The target was a methylated-DNA-[protein]-cysteine S-methyltransferase DNA binding domain-containing protein.

Target sequence: MARKSWQEKLADDKDLPRVEKITDKMSKRWGEGTFVIPAPREVDEIMREVPEGKLITINQIRQILAKKHNATIACPITTGIFAWIAAHAAEEARAEGKKDITPWWRTLKTGGILNEKYPGGIERQKELLEKEGHKIIQKGKKYVVADFEKHLIQL

Starting binder sequence: QLLDDDDDEEYDDLFFELADLAWDFADKTGISFSSALIALLEAFADFVDEIESGGDDDESGISKESFKKRFLASLRQLYLEYKRSQ

All structures and binding outcomes described here were computed, and none were measured.

## Mutant 1

F44Y and E52P altered the binder's second helix, where F44 packed against target W30 and I77 and E52 formed a salt bridge with target R29. Predicted binding was essentially unchanged, and the starting design remained the reference. Y44 kept both packing partners and hydrogen-bonded to R29, possibly offsetting the lost salt bridge.

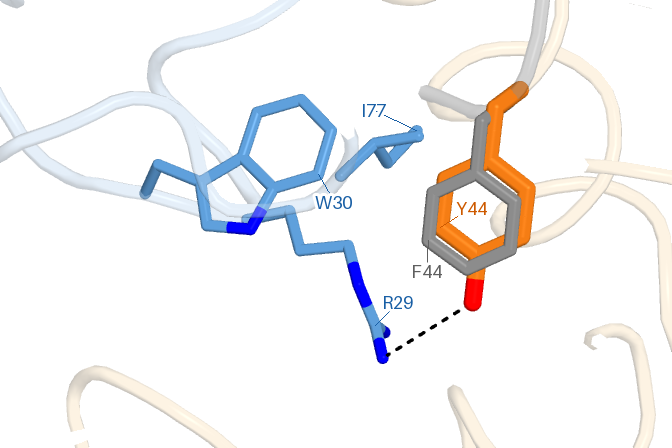
F44Y with target R29, W30 and I77 (old side chain gray, new orange, target blue). The close-ups each come from a single predicted structure, whose polar contacts are dashed; the text follows the consensus of the predictions, so the two can differ.

## Mutant 2

F33D replaced a second-helix ring that rested on target K14, L16 and F82. It was predicted to destabilize the complex and was discarded. The aspartate lost this packing and lay near target D12, probably adding charge repulsion.

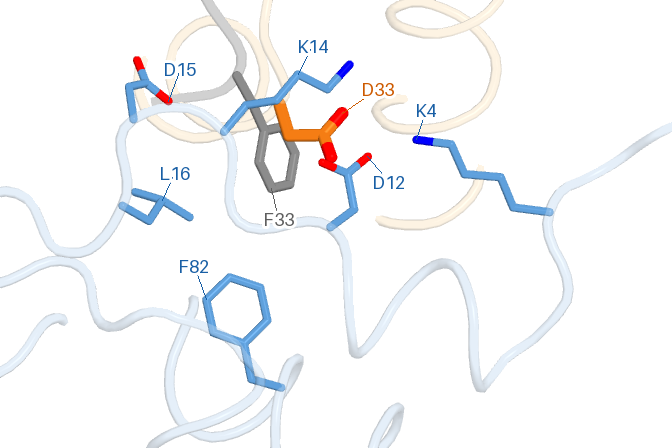
F33D with target K4, D12, K14, D15, L16 and F82.

## Mutant 3

L40H changed a second-helix leucine that grazed target I77. The calculation disfavored it. H40 found no stable partner, and binder F16 lost contact with target I81, suggesting that the more polar ring disturbed neighboring packing.

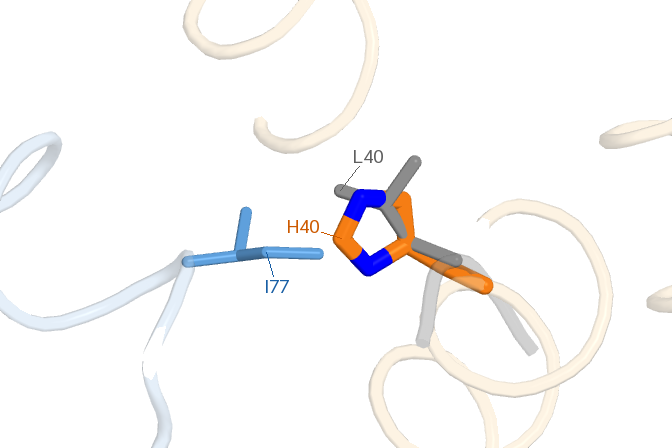
L40H with target I77.

## Mutant 4

E9Q removed a first-helix charge near target E116, while S32G removed a loop hydrogen bond to target D15. The pair was computed to be neutral and was not retained. Q9 packed against E116 and G32 hardly reached D15, so relieved repulsion may have balanced the lost bond.

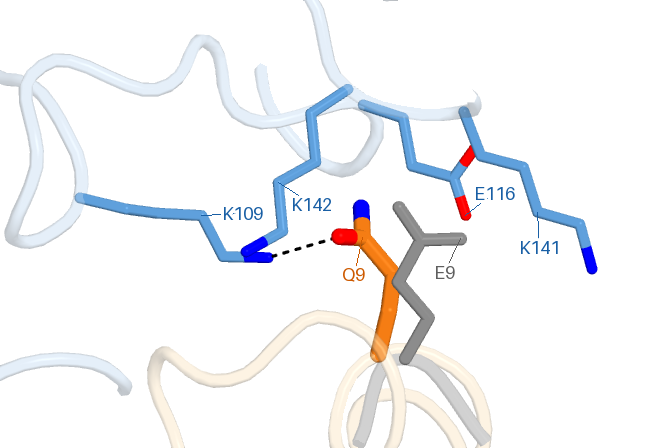
E9Q with target K109, E116, K141 and K142.

## Mutant 5

A19V enlarged a first-helix residue lying against target I81, and E42S shortened a second-helix residue that brushed target T23. The result was a predicted loss. V19 still met I81, but binder D20 lost its salt bridges to target R3 and K9. The branched valine may have displaced the helix, although neither substitution was tested alone.

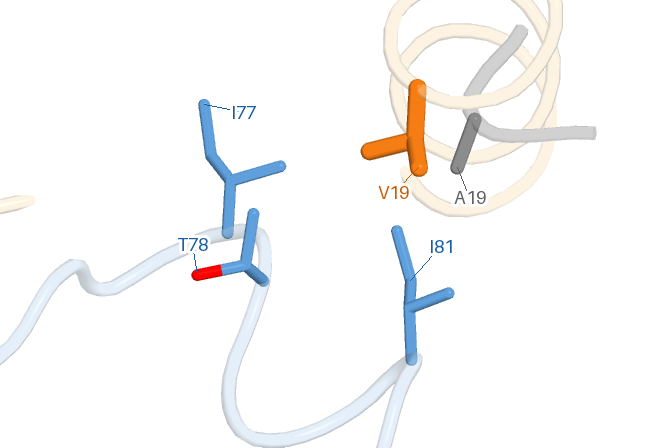
A19V with target I77, T78 and I81.

## Mutant 6

L40K introduced a charge at the leucine bordering target I77. It was predicted to diminish binding sharply, and no reliable binding mode emerged. Together with L40H, this suggested that the position needed a nonpolar side chain, perhaps to support the binder's own core.

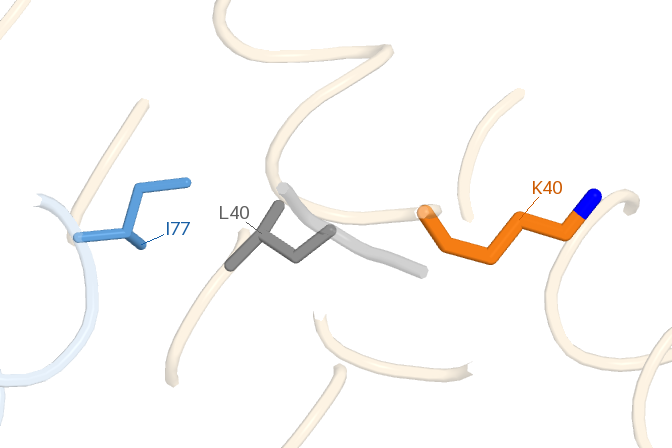
L40K with target I77.

## Mutant 7

D27N neutralized a first-helix aspartate that lay near target D12 and paired with target K4 and K14, while F44M replaced the ring against target W30 and I77. The calculation strongly disfavored the pair. N27 only skimmed the target's N-terminus, and M44 kept I77 alone. Lost charge pairing and reduced packing could both have contributed.

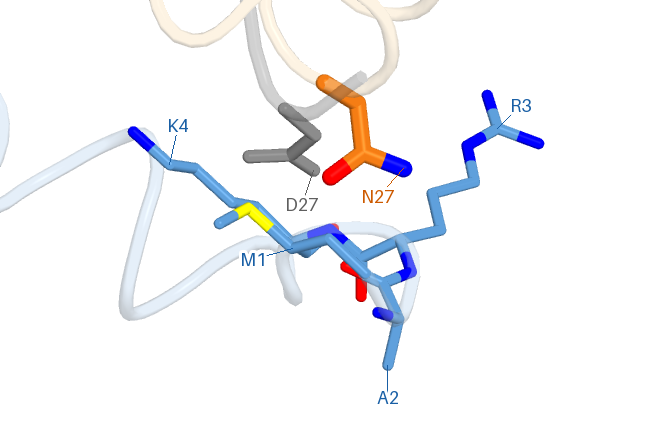
D27N with target M1, A2, R3 and K4, the old binder laid onto the new pose.

## Mutant 8

L37K replaced a second-helix leucine seated against target I37 and T78. A large predicted loss followed, with no dependable placement of the binder. Burying a charge on this mostly nonpolar surface was probably too costly.

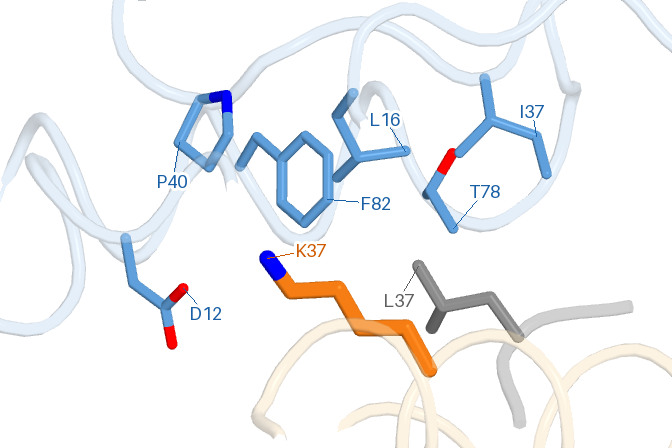
L37K with target D12, L16, I37, P40, T78 and F82.

## Mutant 9

Q1H changed the binder's first residue, which grazed target R29, and S32T changed the loop serine hydrogen-bonded to target D15. The pair was predicted to stabilize the complex and became the reference. H1 made no lasting contact, T32 packed against D15, and binder E42 gained a hydrogen bond to target T23. That bond had also appeared in two neutral mutants, so the contacts offered no clear explanation.

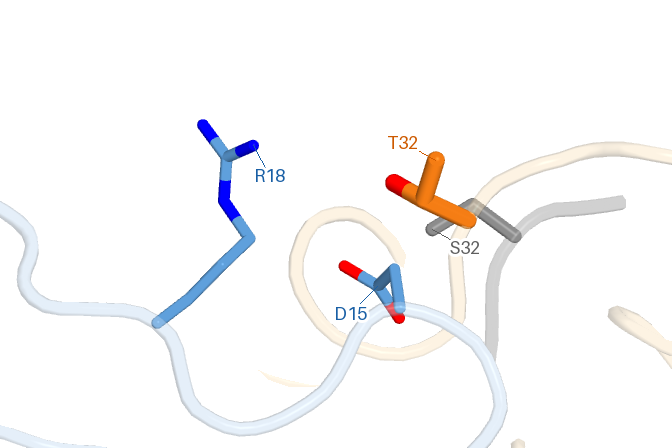
S32T with target D15 and R18.

## Mutant 10

This mutant combined F16V, A26M, L37P and I38V. Binder F16 had packed against target I81, W84 and K117, L37 against I37 and T78, and I38 against E20, while A26 had no regular partner. The set was computed to be highly unfavorable and gave no credible pose. A helix-breaking proline and two smaller side chains were plausible but inseparable causes.

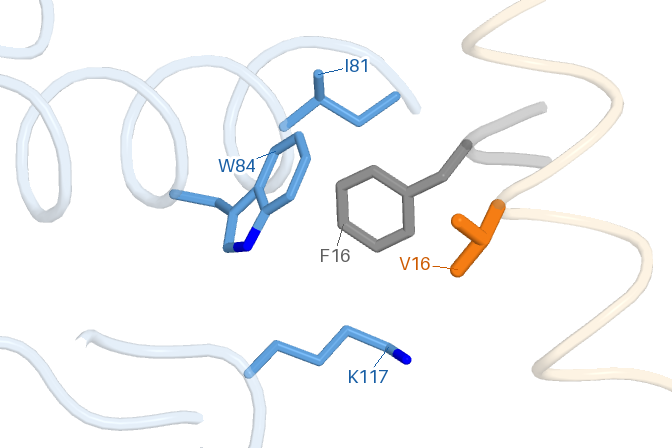
F16V with target I81, W84 and K117, the variant laid onto the earlier design's pose.

## Mutant 11

F15Y, D27P, F33I and E42K were introduced together. Binder F15 had touched target I77, D27 had paired with K4 and K14, F33 had packed against K14, L16 and T78, and E42 had contacted T23, K25 and M26. The combination was predicted to destabilize the complex severely. Y15 retained I77, but P27 and K42 had no steady partners and I33 packed only against target D12. The loss of several anchors at once was the likely cause.

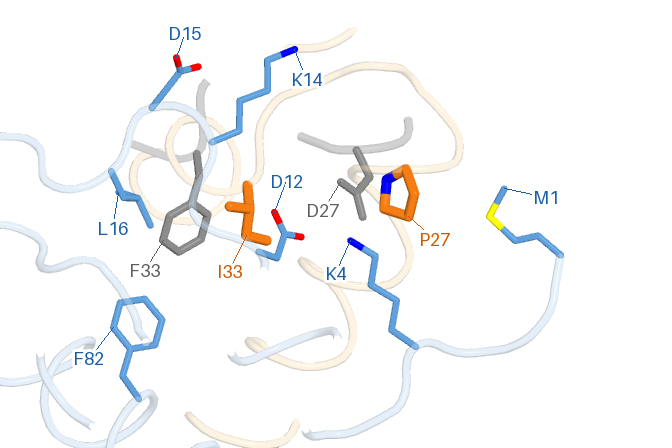
F33I and D27P with target M1, K4, D12, K14, D15, L16 and F82.

## Mutant 12

A45H enlarged a second-helix alanine in light contact with target K25 and M26. Predicted binding hardly moved, and the reference stood. H45 packed against target M26, R29 and W30, suggesting room for a larger residue but little reward for it.

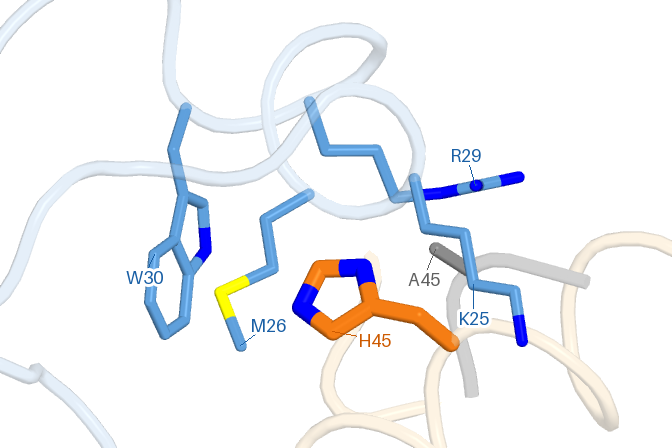
A45H with target K25, M26, R29 and W30.

## Mutant 13

A45L changed the same alanine, and V48E replaced a nearby valine packed against target R29. The pair was predicted to diminish binding greatly, although L45 contacted target K25, M26 and R29 and E48 formed a salt bridge with R29. These contacts did not explain the result, though binder L41 did lose its packing against target F35.

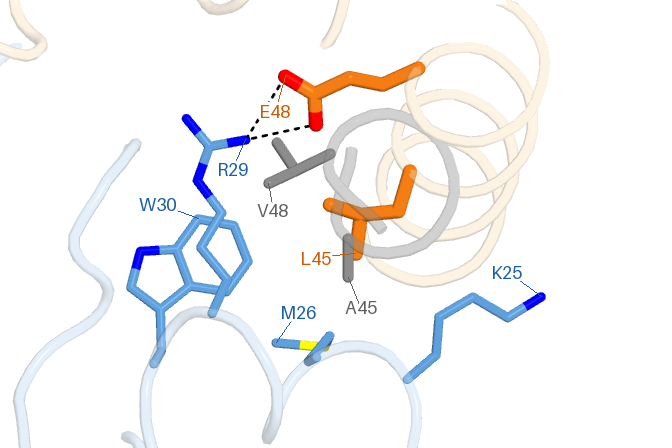
A45L and V48E with target K25, M26, R29 and W30.

## Mutant 14

D8F, E9D, F16Y and W23Y all fell in the first helix. Binder D8 had lacked a partner, E9 had lain near target E116, F16 had packed against I81, W84 and K117, and W23 against D12, K14, P40 and F82. The calculation favored the set, which became the reference. F8 grazed target P76, D9 packed against K109, Y16 kept its partners and hydrogen-bonded to N115, and Y23 met K9, K14 and I85. The added bond and reduced repulsion may have helped, but no substitution was isolated.

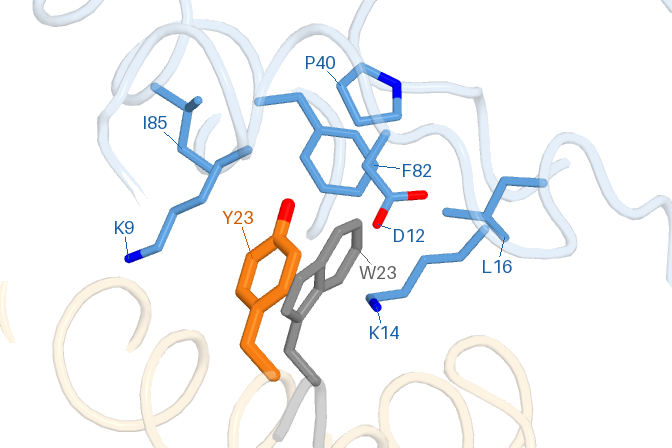
W23Y with target K9, D12, K14, L16, P40, F82 and I85.

## Mutant 15

D20E lengthened a first-helix aspartate paired with target K9. This was computed to be unfavorable. E20 kept K9 and added target R3 and W84, but binder D27 lost both salt bridges, so the extra reach may have shifted the helix.

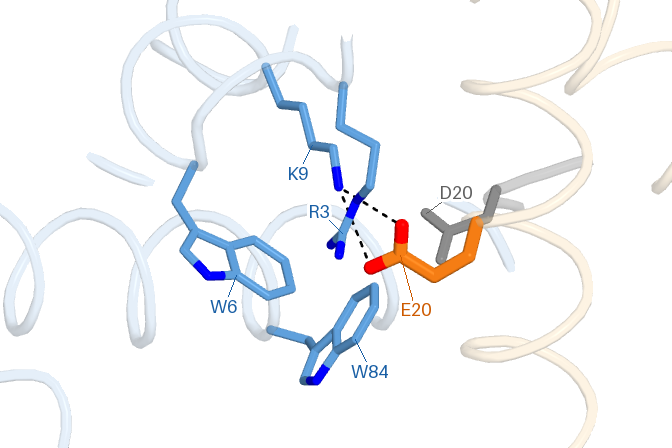
D20E with target R3, W6, K9 and W84.

## Mutant 16

D9Q replaced the aspartate against target K109, and F44Q the ring against target W30 and I77. The outcome was a large predicted loss. Q9 hydrogen-bonded to target T110 and K142, whereas Q44 kept only I77. Glutamine at position 9 had been tolerated in mutant 4, so suspicion fell mainly on the missing ring.

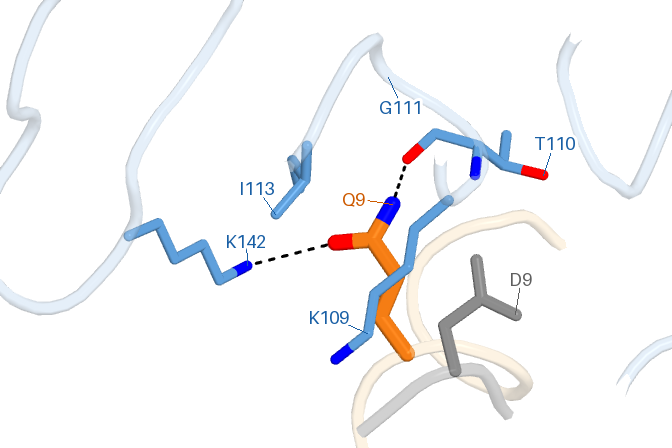
D9Q with target K109, T110, G111, I113 and K142.

## Mutant 17

F15L shrank a first-helix residue packed against target I77 and I81. It was predicted to boost binding and was carried forward. L15 contacted only I77. Leucine may have fitted more comfortably, but the contacts alone did not account for the gain.

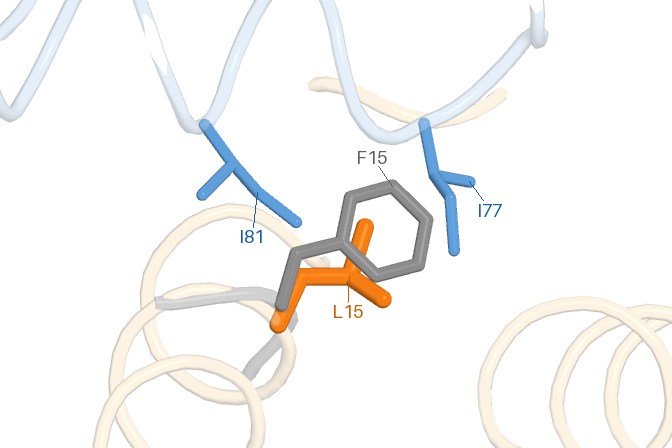
F15L with target I77 and I81.

## Mutant 18

T32S restored serine at a loop position that now only brushed target D15. The calculation showed no clear preference, and threonine was kept. S32 hydrogen-bonded to D15 while binder F33 lost its backbone bond to that residue, apparently an even trade.

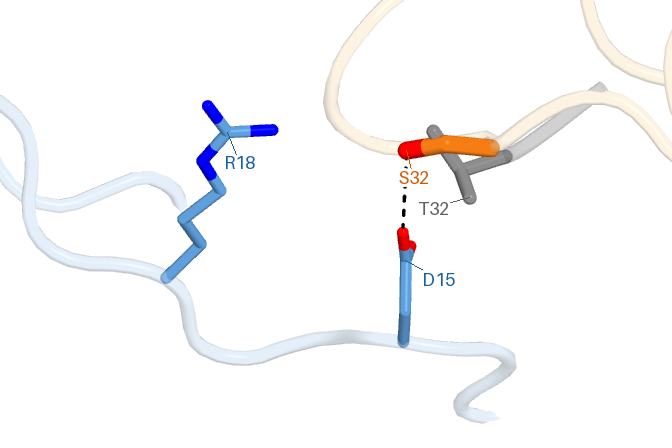
T32S with target D15 and R18.

## Final design and target preferences

Mutant 17 was the best design, carrying Q1H, D8F, E9D, F15L, F16Y, W23Y and S32T. It was strongly favored over the start, with a confidently predicted interface.

Final binder sequence: HLLDDDDFDEYDDLLYELADLAYDFADKTGITFSSALIALLEAFADFVDEIESGGDDDESGISKESFKKRFLASLRQLYLEYKRSQ

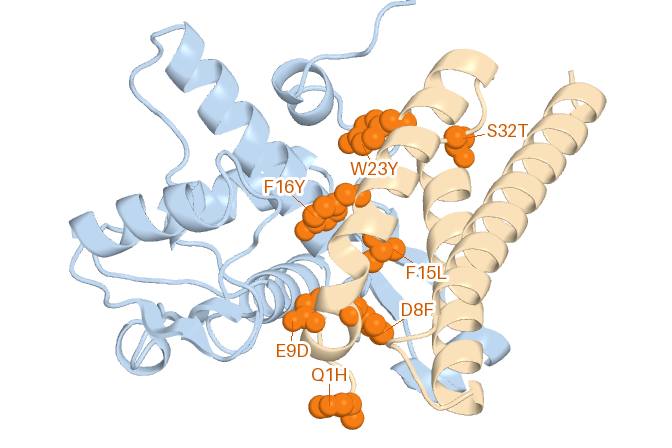
The final complex, with the target pale blue, the binder pale orange and side chains differing from the start as orange spheres.

The predictions favored a nonpolar center around target I77, T78, I81 and F82. Leucine suited binder positions 15, 37 and 40, and L41 contacted a broad patch including target W30, F35 and P76. The better designs kept aromatic rings at binder positions 16, 23, 33 and 44, with Y16 also bonding to target N115.

Around this center, the modelled complex paired binder acids with target bases: D12 with K109, D20 with K9, D27 with K4 and K14, and D49 and E52 with R29. Binder position 32 accepted serine or threonine.

The calculations argued against charged or polar residues at binder positions 33, 37 and 40 and against lengthening D20. Less directly, they disfavored losing D27 or the ring at 44, and placing proline at 27 or 37. Additional contacts did not by themselves bring a predicted gain.